Substitutions in a minibinder against a DUF86 domain-containing protein

The target was a DUF86 domain-containing protein from Micrococcales, possibly a single domain of it.

Target sequence: MRPESAAHLWDAAEAARTVHGFVADRTEAAFMADLMLRSAVERQLEILGEALNRLRNEDPETAARVPDLDRIVGMRNVIAHEYGDIDYAIVWAAVTRRVPTLLPVLQALLERAGSAPEVAEGSPVDRGPSS

Starting binder: GEYSASGLSKKELKKLKKKARKLAPPMVYYWILDELDKGMSDKEINEEISVFQEVYDEYKDDDDRPKAKKNAKKNLDALKQIRAEMKALKAAQ

Structure prediction before any mutation:
């Protein structure tokens, strides 16, 4: 796995973990009533969808291993184009049903990248970890 | 060029996208936009219908949320119509 793919996976996993935390103890009714929560979820879904879109474009072999990737990117398209008329029932379904299945897969892909000597953080080169 | 993984030509994909924009609420159109551009397979459209069926099933008996019920039905029906258009384009090949 390339270092840039690992960066996209890290961004996706962090966004997925964050949005999972936002909704884990909430009901759909509470989500629908809470503008701040919906706005925070929207932001994390945009980040998640952008990271997965970049992964899909730059490393399609790795992206093929991420379940529901196209649906999550599709939700990002909705958010980017609908602004104030988003169908939050679909957002809720994506966040509660699809995103939790992504997170363990993203984490497993990152663990494989971190266990490879050539891609481990703190590479022995003097430039830092981006190599 | 060549046919996409969906079995539709580039010209047929343009026709499908134009029809989808007319048939679907913006929610559905943007949800599937990347698949429309790349060539939506039968597996992909059936999977999208399954997702929206689940959402509709949650709201179909929810009298407290009539707007969500109406939207869920409209979204699901639009996807079924898009599937029918995909089949019609393939039959015309």
């Amino acid at each position: 796995m390339r270092p840039e793919s690992a960066a996209h996976l890290w961004d996706a996993a962090e966004a997925a973990r964050t949005v999972h935390g936002f909704v884990a103890d909430r009901t759909e009714a509470a989500f629908m009533a809470d503008l701040m929560l919906r706005s925070a979820v929207e932001r994390q879904l945009e980040i998640l969808g952008e990271a997965l879109n970049r992964l899909r474009n730059e490393d399609p072999e790795t992206a093929a291993r991420v379940p529901d990737l196209d649906r999550i990117v599709g939700m990002r398209n909705v958010i980017a184009h609908e602004y104030g008329d988003i169908d939050y029932a679909i957002v809720w379904a994506a966040v509660t049903r699809r995103v939790p299945t992504l997170l363990p897969v993203l984490q497993a892909l990152l663990e494989r990248a971190g266990s490879a000597p050539e891609v481990a953080e703190g590479s022995p080169v003097d430039r830092g970890p981006s190599s | 060029g060549e046919y996409s993984a969906s079995g539709l030509s580039k010209k047929e994909l343009k026709k499908l996208k134009k029809k989808a924009r007319k048939l679907a609420p913006p929610m559905v159109y943007y949800w599937i936009l990347d698949e429309l551009d790349k060539g939506m397979s039968d597996k992909e459209i059936n999977e999208e219908i399954s997702v929206f069926q689940e959402v509709y099933d949650e709201y179909k008996d929810d009298d407290d949320r009539p707007k969500a019920k109406k939207n869920a039905k409209k979204n699901l029906d639009a996807l079924k119509q898009i599937r029918a258009e995909m089949k019609a384009l393939k039959a015309a090949q």

All structures and outcomes described here were computed, not measured.

1. Y30A+N75F left predicted affinity greatly diminished versus the starting binder, which remained the reference (the best design so far). Binder Tyr30 had rested against target Asn77, Val78 and His81, and binder Asn75 had hydrogen-bonded to target Asp87. The new design could not be placed reliably on the target. Alanine lacks the ring and phenylalanine cannot donate that hydrogen bond, so either loss may have mattered.

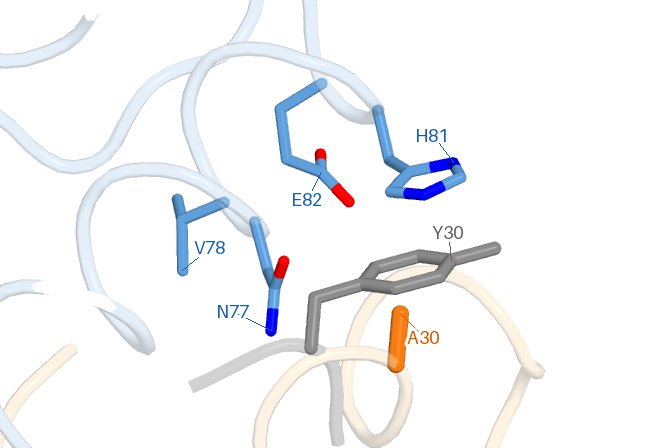
Y30A with target Asn77, Val78, His81 and Glu82, showing the old side chain in gray, the new one in orange and target residues in blue. Here and below, any dashes link polar atoms that lie close in one sampled model; the text counts only contacts that most of the models share.

2. The effect of L33A+E47H was to reduce predicted target engagement relative to the reference. Binder Leu33 had only grazed target Asn77, but Glu47 in helix 3 had formed a salt bridge with target Arg71. No dependable binding mode emerged, perhaps because a mostly neutral histidine is a poor partner for arginine. Neither substitution was kept.

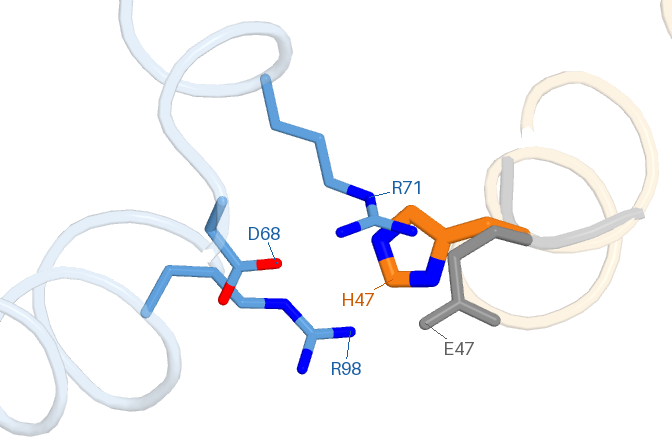
E47H, shown with target Asp68, Arg71 and Arg98.

3. Introduced into the binder, D34R+E35D+V51W+V55Q improved predicted affinity, and this design became the reference. In helix 3, Val51 had hardly reached the target, whereas Trp51 lay against target Ala93 and Arg98. Gln55 retained little of valine's contact with target Ala89 and Ile90. In helix 2, Asp35 gained a salt bridge to target Arg71. Position 34 lost its bridge to target Arg56, and the new arginine packed against that residue, despite their shared charge, and against target Asp70. Binder Trp31 left target Val78 but gained contact with Arg98 and a backbone hydrogen bond to Arg71. The added packing and new bridge plausibly outweighed the losses, though no substitution could be credited alone.

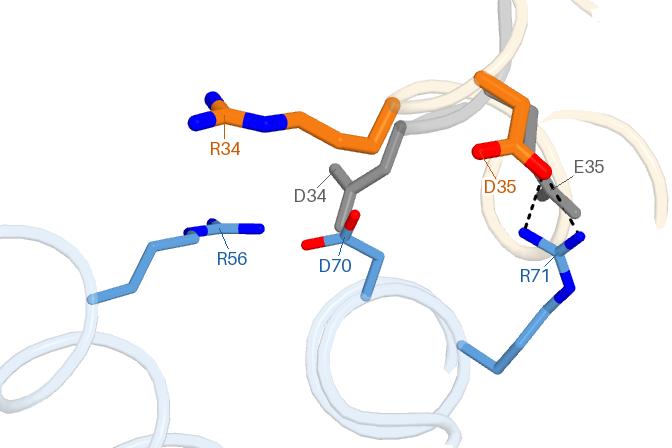
D34R+E35D, shown with target Arg56, Asp70 and Arg71.

4. With Y30N+S50A+K90R, predicted affinity improved over the reference, and all three were carried forward. Binder Asn30 touched target Gly74 and Val78 as the tyrosine had, and binder positions 50 and 90 made no lasting contact before or after. Binder Trp31 lost its backbone hydrogen bond to target Arg71. The contacts did not explain the gain.

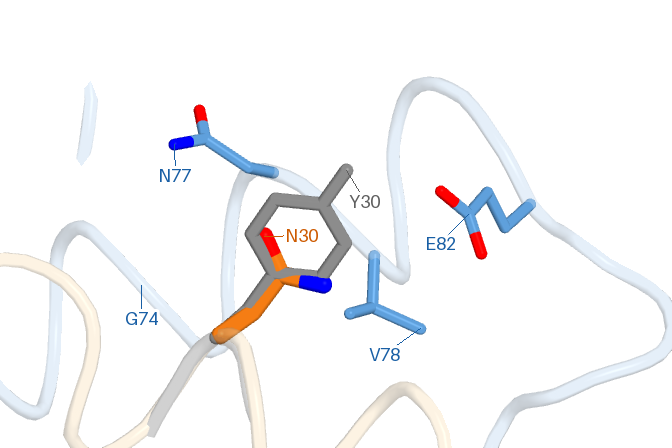
Y30N, shown with target Gly74, Asn77, Val78 and Glu82.

5. The effect of E58H+K74E on modelled engagement was a large improvement, making this design the reference. Binder Glu58 in helix 3 had bridged to target Arg97 but also sat near the negative charge of target Glu28. His58 gave up the bridge and hydrogen-bonded to Glu28, which probably turned a repulsion into an attraction. Binder Arg65 also settled against Glu28 and binder Trp31 regained its backbone hydrogen bond, while contacts with target Asp85 and Ile86 lapsed. Binder position 74 had no persistent contact, although an indirect contribution could not be excluded.

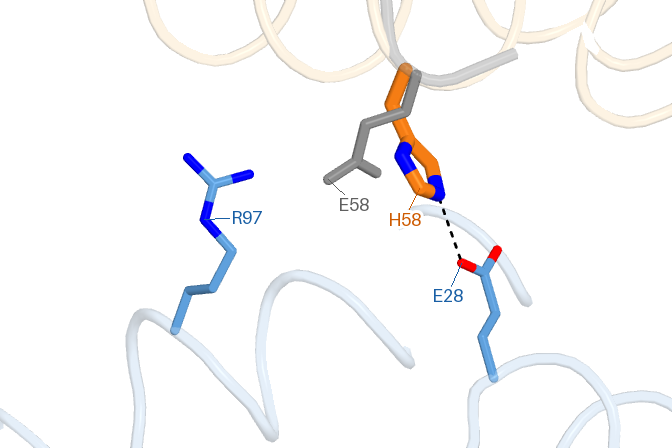
E58H, shown with target Glu28 and Arg97.

6. Introduced together, Y59N+N75V severely compromised predicted affinity and were discarded. Binder Tyr59 had hydrogen-bonded to target Glu28 and packed against it and Ala89, while binder Asn75 had bonded to target Asp87. No convincing complex was found. Asparagine probably lacked the tyrosine's reach, and valine has no polar group to offer an aspartate.

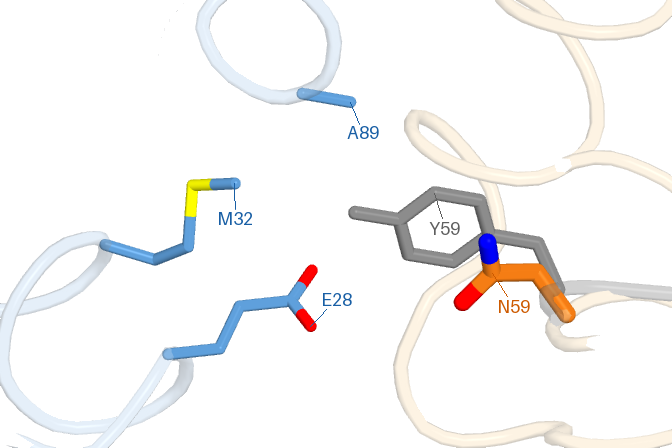
Y59N, shown with target Glu28, Met32 and Ala89.

7. P26M+R34Y+W51E+N71R left predicted affinity diminished versus the reference and was not kept. Binder Met26 reached target Tyr83, binder Tyr34 preserved the packing with target Arg56 and Asp70, and binder Arg71 added a salt bridge to target Asp85 and a hydrogen bond to the Ile86 backbone. Binder Glu51, however, exchanged the tryptophan's coverage of target Ala93, Ala94 and Arg98 for a bridge to Arg97. Losing that broad surface may have cost more than the new contacts returned.

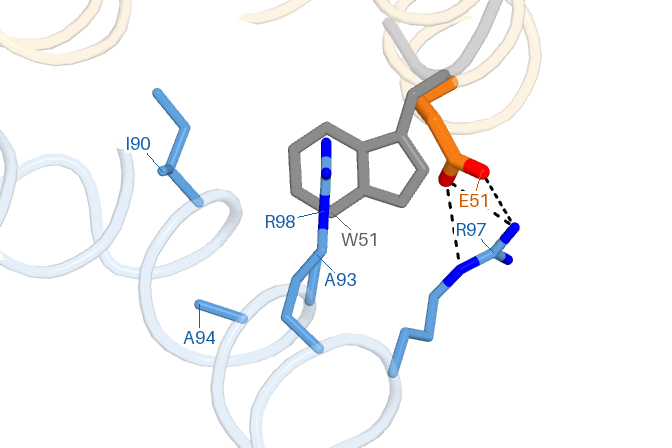
W51E, shown with target Ile90, Ala93, Ala94, Arg97 and Arg98.

8. The effect of M27R+N30Q+D35S+N71D was a sharp reduction in predicted engagement, so the reference stood. Binder Met27 had nestled among target Met75, Val78 and Ile90, a nonpolar patch likely to disfavor a charged arginine. Serine at binder position 35 could not replace the salt bridge to target Arg71, and the new Asp71 may have repelled target Asp87. The binder's placement was too uncertain to confirm any of this.

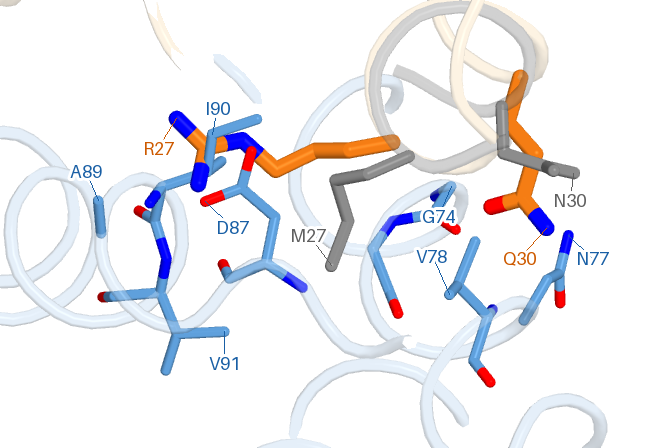
M27R+N30Q, shown with target residues including Gly74, Met75, Val78 and Ile90.

9. Once introduced, N30D+D35S+Y59I+R65S gave a much weaker predicted affinity, and the design was dropped. The substitutions removed the charge that paired with target Arg71 and two side chains that had leaned on target Glu28, binder Tyr59 and the loop residue Arg65. They also put an acid where binder Asn30 had met target Gly74 and Val78. Any of these might explain why no reliable arrangement was found.

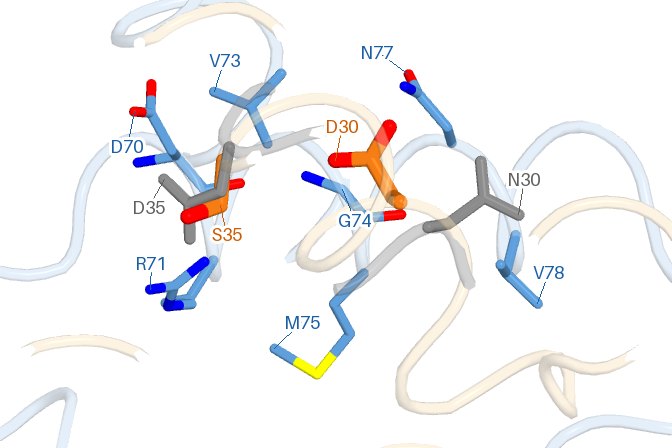
N30D+D35S, shown with target residues including Asp70, Arg71, Gly74 and Val78.

10. With D35Q+W51V, predicted affinity fell far below that of the reference, which was retained. Neutral glutamine could not reproduce the salt bridge from binder Asp35 to target Arg71. Valine, the starting residue at binder position 51, was probably too short to cover target Ala93, Ala94 and Arg98. The design had no well-defined position on the target.

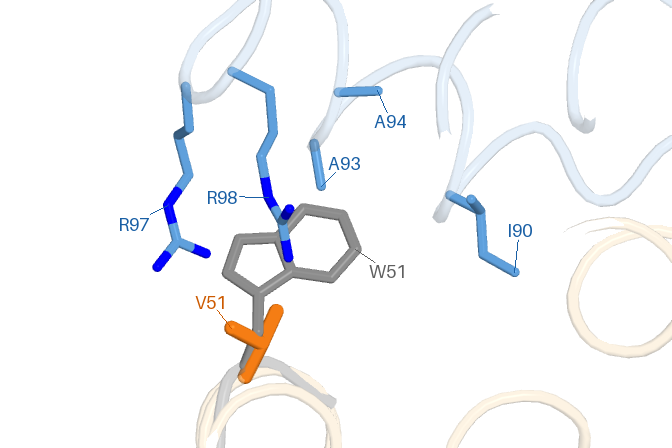
W51V, shown with target Ile90, Ala93, Ala94, Arg97 and Arg98.

11. The effect of P26E+M27Y+F52Y+R65H on computed engagement was a large reduction, and none was kept. The binder shifted: Glu26 made no lasting contact, Tyr27 held only target Val78 of the methionine's partners, and Asn30 came away from target Gly74 and Val78. Binder Tyr52 hydrogen-bonded to target Arg98 instead of covering Ile90, and binder His65 met target Met32, Ala89 and Asp87 instead of Glu28. New salt bridges to target Asp70 and Arg97 apparently could not compensate for the disturbed nonpolar packing.

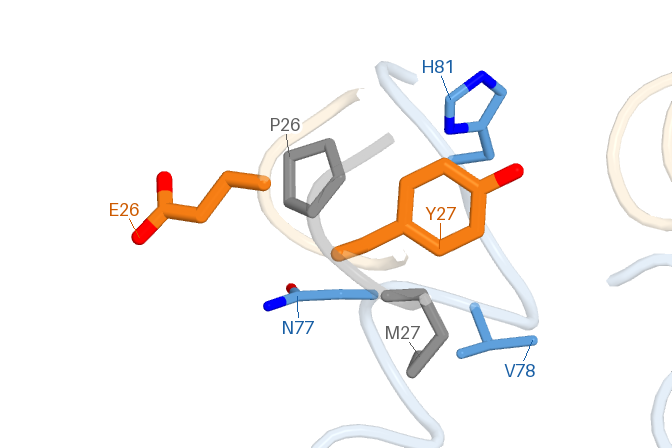
M27Y+P26E, shown with target Asn77, Val78 and His81.

12. Placed in the binder, D35R+R65M badly compromised expected affinity and were set aside. Binder Asp35 had paired with target Arg71, so reversing its charge probably created a repulsion, even with target Asp70 nearby. Methionine also removed the binder loop's positive charge beside target Glu28. No trustworthy complex resulted.

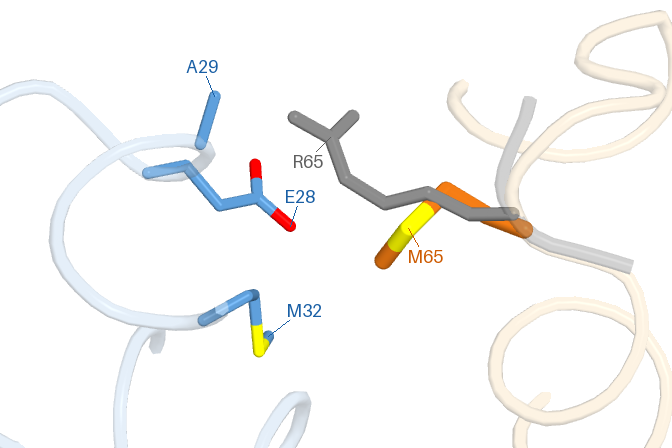
R65M, shown with target Glu28, Ala29 and Met32.

13. E54R+Y59F+R65M+N71F left predicted affinity greatly diminished, and the reference was unchanged. The binder docked differently. Its Arg54 bridged to target Asp68, whereas the glutamate had paired with target Arg97. Binder Phe59 moved to target Pro67 and Val105, binder Met65 to target Arg65, Ala108 and Leu109, and binder Phe71 to target Thr101 and Pro104. Removing polar partners of target Glu28 and Arg97 may have let the more hydrophobic face settle elsewhere.

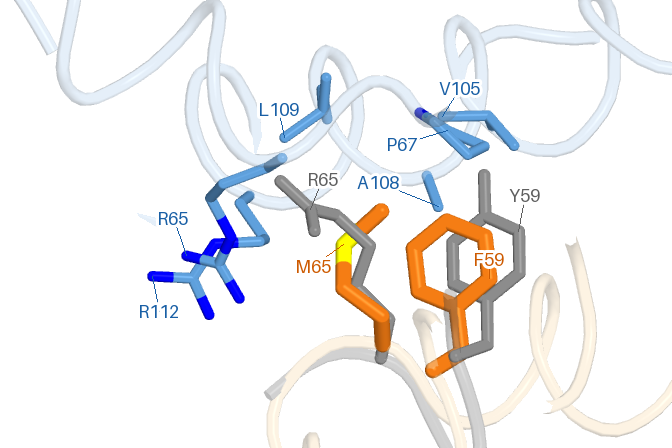
R65M+Y59F, shown with target Arg65, Pro67, Val105, Ala108, Leu109 and Arg112.

14. The effect of E48Y+F52L+E54Q+Y59F was a steep drop in predicted engagement, and the design was not adopted. In helix 3, binder Glu48 had bridged to target Arg71 and Arg98, and binder Glu54 to target Arg97. Both charges were removed, along with the ring on target Ile90 and the hydroxyl at binder position 59. Together these losses probably left the helix poorly anchored, and no clear binding mode remained.

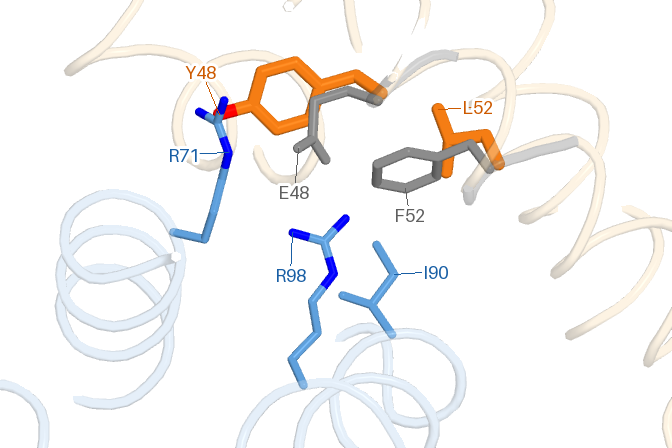
E48Y+F52L, shown with target Arg71, Ile90 and Arg98.

15. Introduced into the reference, M27S+N30Y+A68N+N71S gave a far lower predicted affinity and was discarded. Binder Ala68 and Asn71 had only brushed target Ala89 and Asp87, and earlier references had accommodated Tyr30. The design could not be positioned with confidence. Replacing binder Met27 with a small polar residue at the nonpolar patch was a likely cause, though not an isolated one.

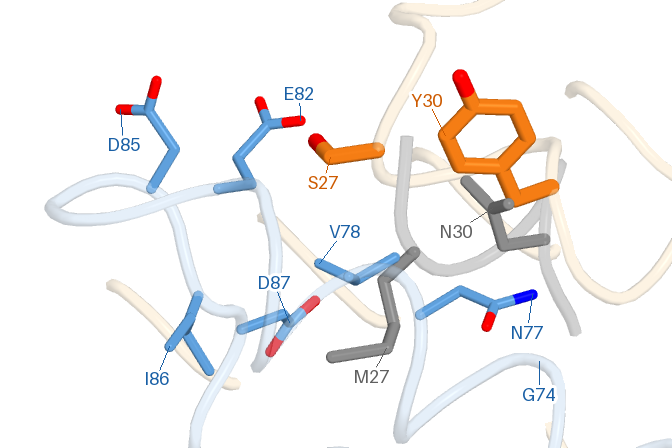
M27S+N30Y, shown with target residues including Gly74, Asn77, Val78 and Ile86.

16. With M27A+R34D+H58Q, predicted affinity was much diminished versus the reference, which stayed in place. Alanine was probably too small to span target Met75, Val78 and Ile90, and glutamine may not have reproduced the bond from binder His58 to target Glu28. Aspartate at binder position 34 had bridged to target Arg56 in the starting design, but here no credible complex formed.

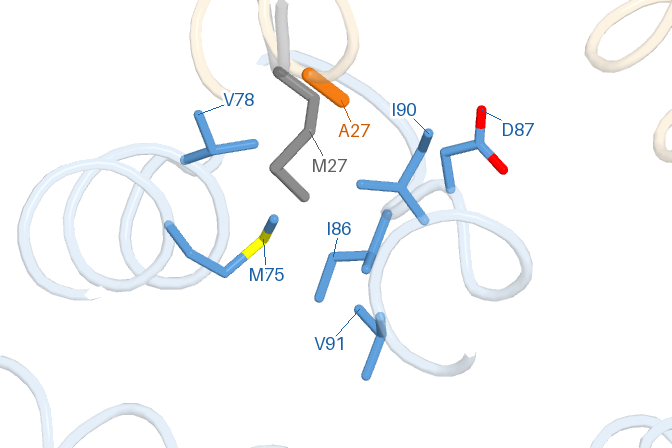
M27A, shown with target residues including Met75, Val78 and Ile90.

17. The effect of E48M+W51R+F52H+N75Y on predicted engagement was a large loss, and the substitutions were dropped. Methionine removed the binder's bridges from position 48 to target Arg71 and Arg98, and binder Arg51 put a positive charge where tryptophan had lain against Arg98. The binder's ring on target Ile90 became more polar, and its partner for target Asp87 much bulkier. Any of these could have contributed, and the binding geometry was left unresolved.

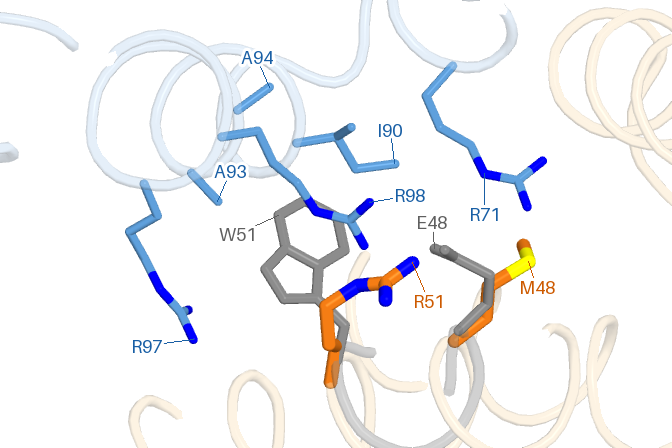
W51R+E48M, shown with target Arg71, Ile90, Ala93, Ala94, Arg97 and Arg98.

The best design overall was design 5, carrying Y30N+D34R+E35D+S50A+V51W+V55Q+E58H+K74E+K90R. It was predicted to bind far better than the starting binder, with a confidently modelled interface.

Final sequence: GEYSASGLSKKELKKLKKKARKLAPPMVYNWILRDLDKGMSDKEINEEIAWFQEQYDHYKDDDDRPKAKKNAKENLDALKQIRAEMKALRAAQ

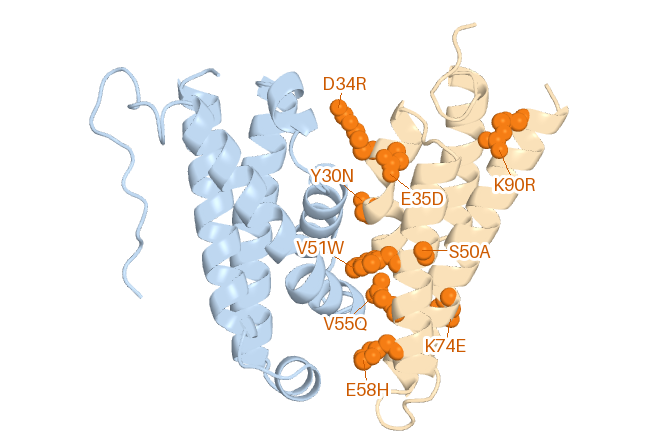
The whole final complex, with the target in pale blue, the binder in pale orange and side chains that differ from the start as orange spheres.

The predictions favored a binder with large nonpolar side chains at the center of its interface: Met27 on target Met75, Val78 and Ile90, Phe52 on target Ile90, and Trp51 across target Ala93, Ala94 and Arg98. Binder Trp31, never substituted, touched both patches. Around this center they favored acids at binder positions 35, 48 and 54, facing target Arg71, Arg97 and Arg98. At the edges, they favored polar or basic partners for the target's acids: binder His58, Tyr59 and Arg65 around target Glu28, binder Asn75 at target Asp87, and binder Lys38 at target Asp70.

The predictions disfavored designs that made binder Met27 small, charged or aromatic, replaced Trp51 or Phe52, neutralized or reversed those binder acids, or gave up the hydrogen bonds of Tyr59 and Asn75. New salt bridges did not rescue designs that lost central packing. Every design changed several residues at once, so these preferences for individual positions remain inferences.